The target is malonate decarboxylase holo-[acyl-carrier-protein] synthase from Roseovarius.

Target sequence: MTSRSPQRHDLVFVDPKFFGGTPMDRELAAWAGAGFPFVQRMQPGQAVACQLGWPRPLGAPRRRFGFSVPFDAVVWRSRPPHLRDVAAAAPDGWTQALRRAFTLEQAFNLRIRVYGSLAWQGLTGLRYVHANSDLDLLVEGLDGLAPGDRRAAISRLIAGATPRVDGEAVLADRAAISLREFLKESSQVLVRHLQGPRLEPHPLGGIA

Starting minibinder sequence: MITYLIPIFTPRGTLYIKVKSKTKKIKVTKKVLKELIKEAKKLAKKKGYTKKEIKELVEKVKEEAKD

All structures and binding changes described here are computed predictions, not laboratory measurements.

## Mutant 1

If the binder's p.Glu64Gln mutant were made, would it lose grip on the target?

Yes, its predicted grip would loosen, so the starting sequence remains the best design so far. Glu64, in the binder's second helix, hydrogen-bonds to target Trp76 and Ser78 and rests against Trp76. With glutamine, the binder cannot be placed reliably, suggesting that these bonds favor a charged acceptor.

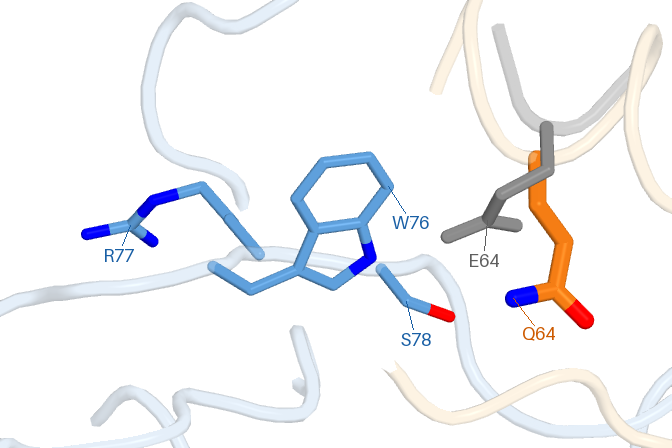
The p.Glu64Gln site, with the old side chain gray, the new one orange, and target Trp76, Arg77 and Ser78 blue. Throughout, dashed lines are the polar contacts of just the one model drawn; some don't hold up in repeat predictions, and the text doesn't count them.

## Mutant 2

After p.Pro11Asn/p.Lys27Asn, does the binder attach better than before?

No, it is predicted to attach less well. Both are loop positions: Pro11 lies against target Asp85, while Lys27 only grazes target Thr2. The mutant's placement is uncertain. Losing proline's rigidity may matter, but the two effects cannot be separated.

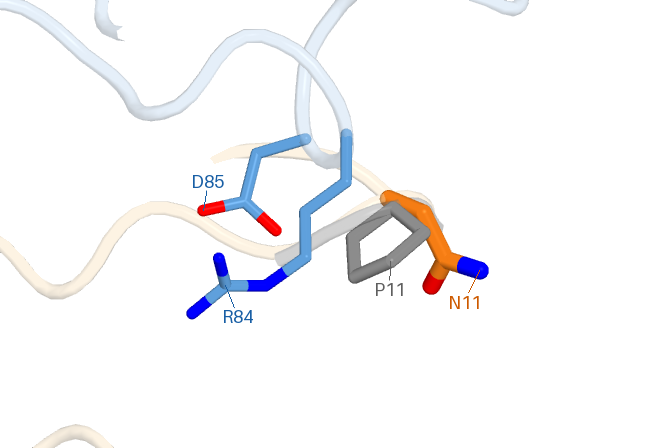
The p.Pro11Asn substitution beside target Arg84 and Asp85.

## Mutant 3

What's the likely effect of p.Phe9Lys?

Likely a loss in predicted binding. Phe9, on the binder's first strand, nestles among target Leu11, Phe13, Ser78, Pro81, Asp85 and Leu123. Lysine yields no dependable bound arrangement, probably because burying a charge in this largely nonpolar patch is costly.

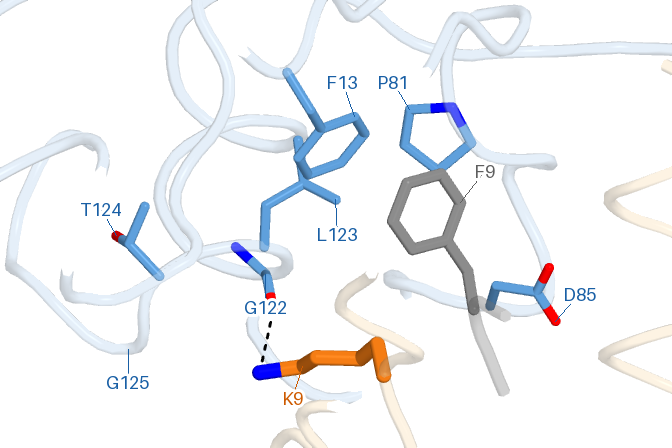
The p.Phe9Lys substitution near target Phe13, Pro81, Asp85 and Leu123.

## Mutant 4

Would p.Phe9Ile cost the binder its grip?

No, its modelled grip stays about the same, and Phe9 is retained. Of the ring's target partners, isoleucine keeps only Leu123. Its hydrophobic, beta-branched side chain suits a strand, which may offset the lost packing.

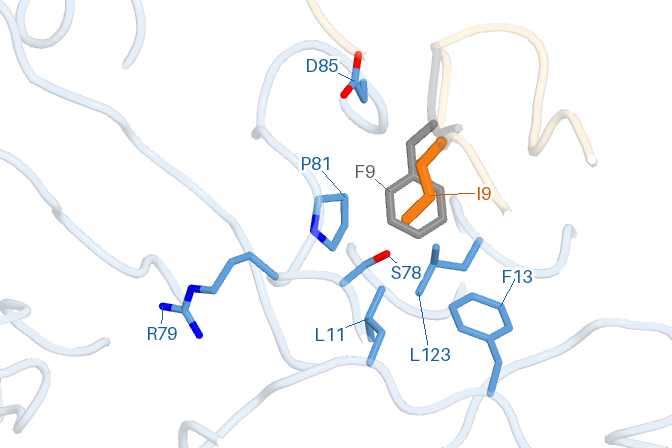
The p.Phe9Ile substitution near target Leu11, Phe13, Pro81 and Leu123.

## Mutant 5

Does the binder attach better after p.Phe9Met/p.Glu64Ile?

No, weaker attachment is predicted, with no well-defined complex. Methionine replaces the ring in the target's nonpolar patch, and isoleucine cannot reproduce Glu64's hydrogen bonds to target Trp76 and Ser78. Either substitution could be responsible.

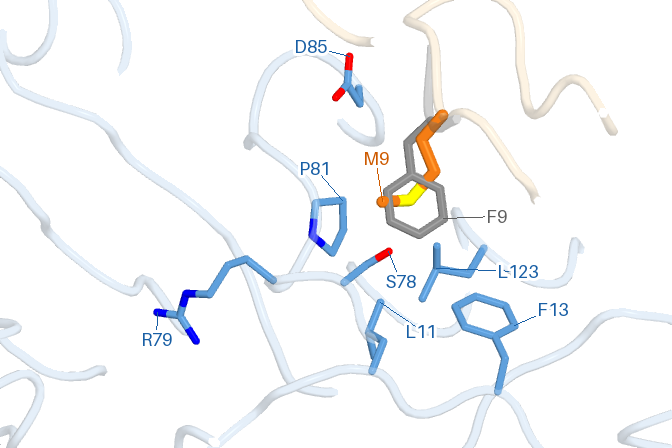
The p.Phe9Met substitution, overlaid on the earlier design's pose, near target Leu11, Phe13 and Leu123.

## Mutant 6

What is p.Tyr16Thr likely to do?

A loss in binding is expected. Tyr16, on the binder's second strand, lies against target Gly35 and hydrogen-bonds to its backbone. The mutant has no trustworthy placement, perhaps because threonine is too short to cover that surface.

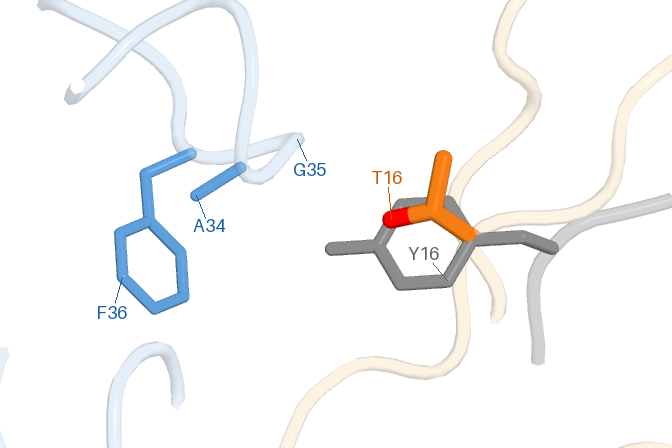
The p.Tyr16Thr substitution beside target Ala34, Gly35 and Phe36.

## Mutant 7

If p.Ile26Val/p.Glu63Gly were made, would the binder lose grip?

Yes, its computed grip would loosen, and its position becomes unclear. Binder loop residue Ile26 shares a backbone hydrogen bond with target Met1, which valine could in principle keep. Glu63 hydrogen-bonds to target His82 and forms a salt bridge with target Arg113. Glycine can do neither and tends to destabilize helices, making it the likelier, though unproven, cause.

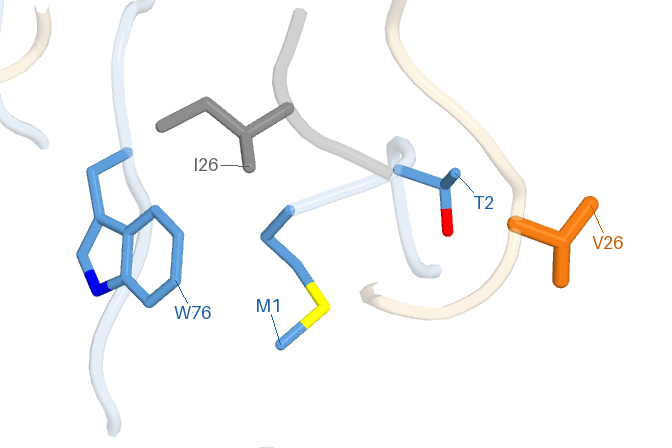
The p.Ile26Val substitution, overlaid on the earlier design's pose, near target Met1, Thr2 and Trp76.

## Mutant 8

Can you say whether p.Phe9Leu makes the binder attach better?

It is predicted to attach less well. No reliable arrangement replaces the ring's packing around target Phe13 and Leu123. Since isoleucine is tolerated here, shape or strand preference seems to matter alongside hydrophobicity.

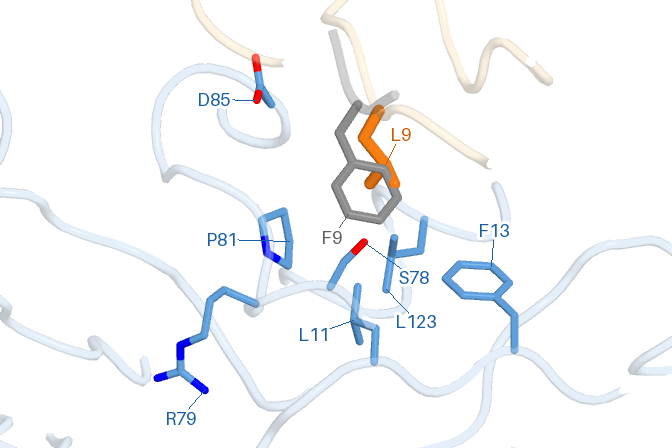
The p.Phe9Leu substitution near target Leu11, Phe13, Pro81 and Leu123.

## Mutant 9

What's the likely effect of p.Phe9Asp?

Likely a loss in computed binding, with the complex left uncertain. In the ring's place, aspartate would bring a negative charge among nonpolar target residues and close to target Asp85, both probably unfavorable.

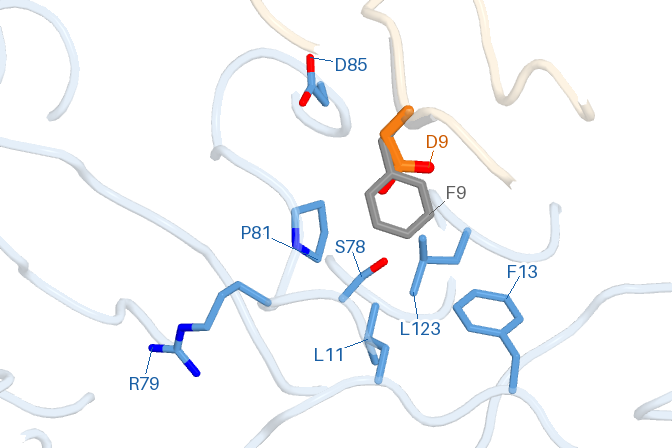
The p.Phe9Asp substitution, overlaid on the earlier design's pose, near target Phe13, Asp85 and Leu123.

## Mutant 10

Would a p.Phe9Met/p.Pro11Arg mutant lose grip on the target?

Yes, its grip is expected to loosen. The binder gives up both its ring in the nonpolar patch and its proline against target Asp85. Arginine might pair with that aspartate, but no dependable structure supports this, and neither substitution can be blamed alone.

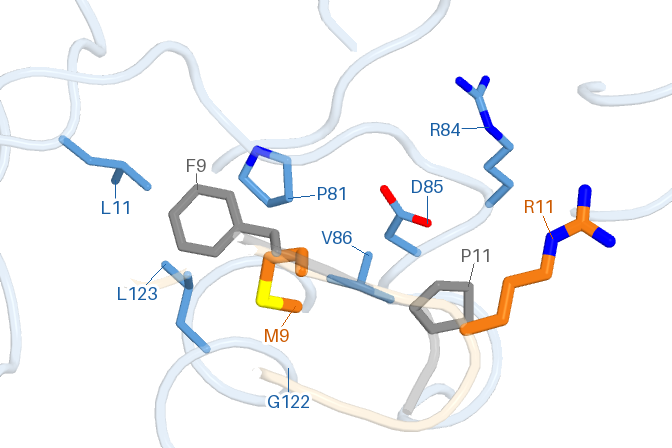
The p.Phe9Met/p.Pro11Arg substitutions near target Pro81, Arg84, Asp85 and Leu123.

## Mutant 11

After p.Ile26Gln, does the binder attach better?

No, predicted attachment is about as before, so the starting sequence is still the best design so far. The backbone bond to target Met1 gives way to packing against target Trp76, suggesting an adaptable loop.

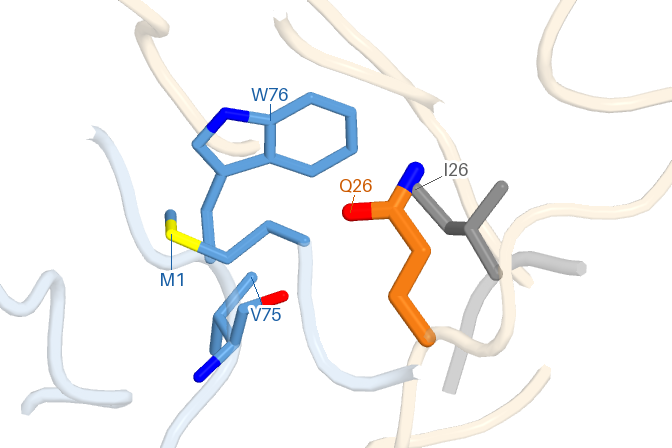
The p.Ile26Gln substitution near target Met1, Val75 and Trp76.

## Mutant 12

What is p.Leu5Glu likely to do?

A gain in binding is predicted, and this becomes the best design so far. Neither leucine nor glutamate at this first-strand position touches the target consistently, so the contacts do not explain the gain.

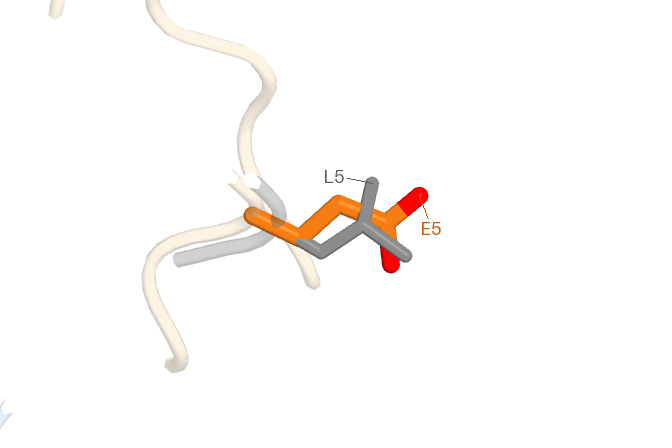
The p.Leu5Glu substitution, with no target residue close enough to draw.

## Mutant 13

If p.Tyr4His/p.Ile26Leu were added, would the binder lose grip?

No, its modelled grip would tighten, and both substitutions are carried forward. On the first strand, Tyr4 rests against target Val75, whereas histidine finds no steady partner. Binder residue 26 shifts from brushing target Met1 to brushing Trp76, and binder Glu64 gains packing against target Ser78. The binder may sit more snugly, but neither substitution earns sole credit.

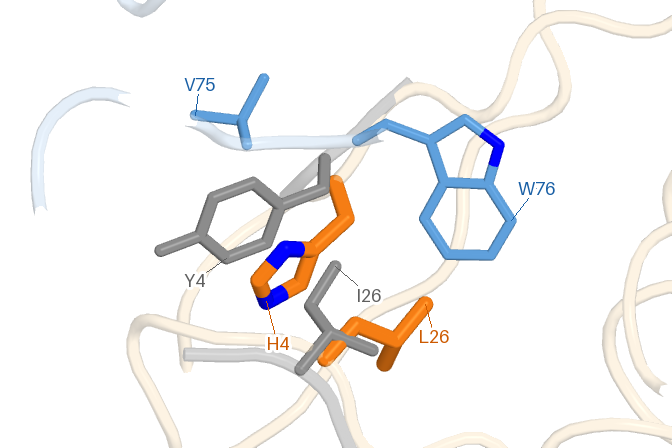
The p.Tyr4His/p.Ile26Leu substitutions near target Val75 and Trp76.

## Mutant 14

Does the binder attach better after p.Asp67Asn?

Yes, better attachment is predicted, and the substitution is kept. The binder's terminal aspartate has a backbone hydrogen bond to target Arg4 and a salt bridge with target Arg113, while asparagine instead lies against Arg4. That salt bridge appears dispensable, though the contacts leave the gain largely unexplained.

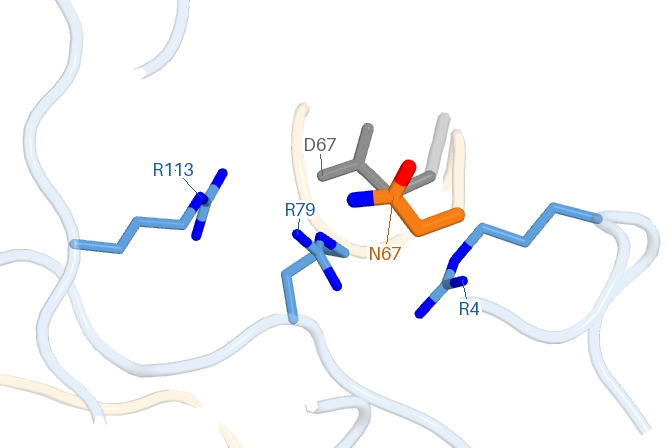
The p.Asp67Asn substitution near target Arg4, Arg79 and Arg113.

## Mutant 15

What's the likely effect of p.Phe9Leu/p.Lys66Arg?

Likely a large loss in predicted binding, so neither is kept. Leucine retains target Pro81 and Asp85 but loses Leu11, Phe13, Ser78 and Leu123, and binder Glu64 stops packing against target Trp76. Position 66, in the second helix, has no steady target contact either way. Leucine is the likelier cause, since it also hurts alone.

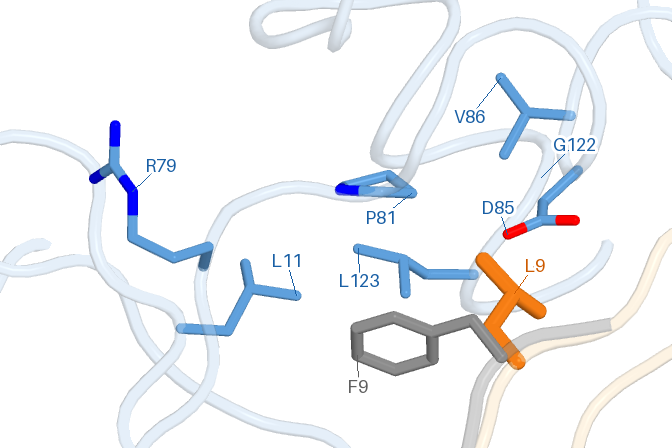
The p.Phe9Leu substitution near target Leu11, Pro81, Asp85 and Leu123.

## Mutant 16

Would a p.Tyr16Pro/p.Glu63His mutant lose grip?

Yes, its computed grip would loosen greatly, and the pair is dropped. Proline, a poor fit for strands, loses tyrosine's contact with target Gly35. Histidine only skims target Arg111 and Arg113, where glutamate bonds to His82 and Arg113. Binder Pro11 also loses target Asp85, and binder Glu64 loses target Trp76, suggesting that the disruption spreads.

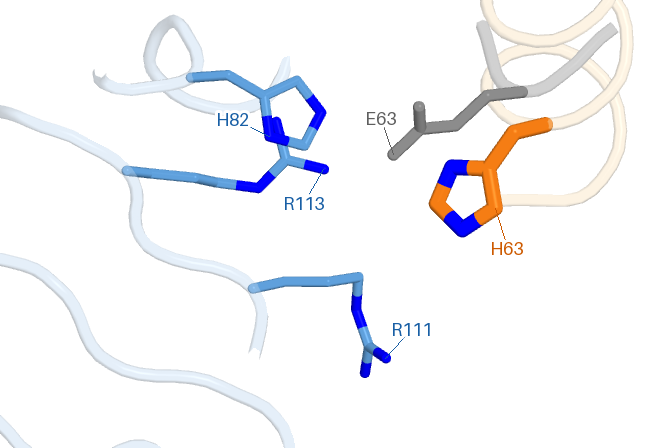
The p.Glu63His substitution near target His82, Arg111 and Arg113.

## Mutant 17

After p.Tyr16Phe/p.Glu56Asp, does the binder attach better than before?

Yes, it is predicted to attach better, and both join the best design so far. Phenylalanine gives up the hydrogen bond to target Gly35 but packs against both Gly35 and target Phe13. Position 56, in the second helix, has no steady target contact before or after. The added packing plausibly helps, though neither substitution is tested alone.

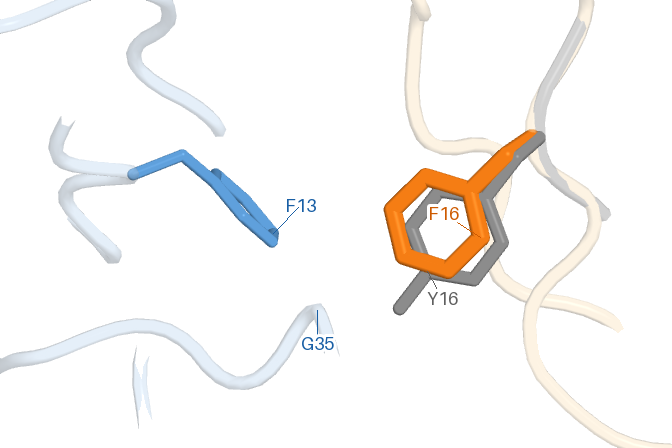
The p.Tyr16Phe substitution beside target Phe13 and Gly35.

## Mutant 18

What is p.Asn67Gln likely to do?

No real change in binding is predicted, so Asn67 stays. In the best design so far, it hydrogen-bonds to target Arg4 and the backbone of target Arg77. Glutamine instead leans on Arg4, while binder Val28 gains contact with target Trp76, possibly an even trade.

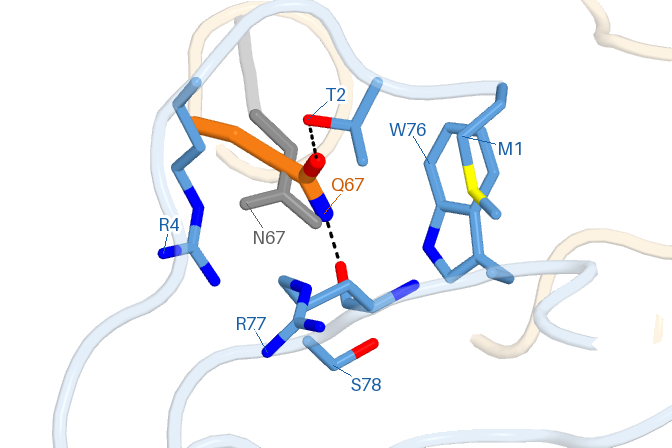
The p.Asn67Gln substitution near target Arg4, Trp76 and Arg77.

## What the target favors

The overall best design carries p.Tyr4His/p.Leu5Glu/p.Tyr16Phe/p.Ile26Leu/p.Glu56Asp/p.Asp67Asn. It is predicted to bind far better than the start, with a confidently modelled interface.

Final sequence: MITHEIPIFTPRGTLFIKVKSKTKKLKVTKKVLKELIKEAKKLAKKKGYTKKEIKDLVEKVKEEAKN

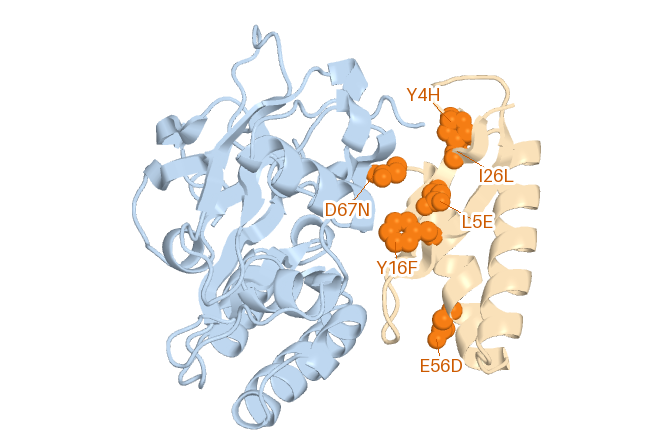
The final complex, with the target pale blue, the binder pale orange, and side chains that differ from the start as orange spheres.

The predictions favor nonpolar packing from the binder's strands. Ile6 and Pro7 cover target Trp76, Phe9 fills the patch around target Leu11, Phe13 and Leu123, and Phe16 lies over target Phe13 and Gly35. Position 9 suits phenylalanine or isoleucine, and position 16 appears to need an aromatic ring more than a hydroxyl.

From the second helix, they favor glutamate at 63, facing target His82 and Arg113, and at 64, facing target Trp76 and Ser78. Binder Lys60 and Pro11 both meet target Asp85. A neutral amide suits position 67, near target Arg4, while position 26 tolerates variety. Glutamate is favored over leucine at position 5, despite making no steady contact.

The predictions argue against lysine, aspartate or leucine at 9, threonine at 16, and even the conservative glutamine at 64. Methionine at 9, proline at 16 and replacements for Pro11 or Glu63 also look risky, though that evidence comes only from paired substitutions.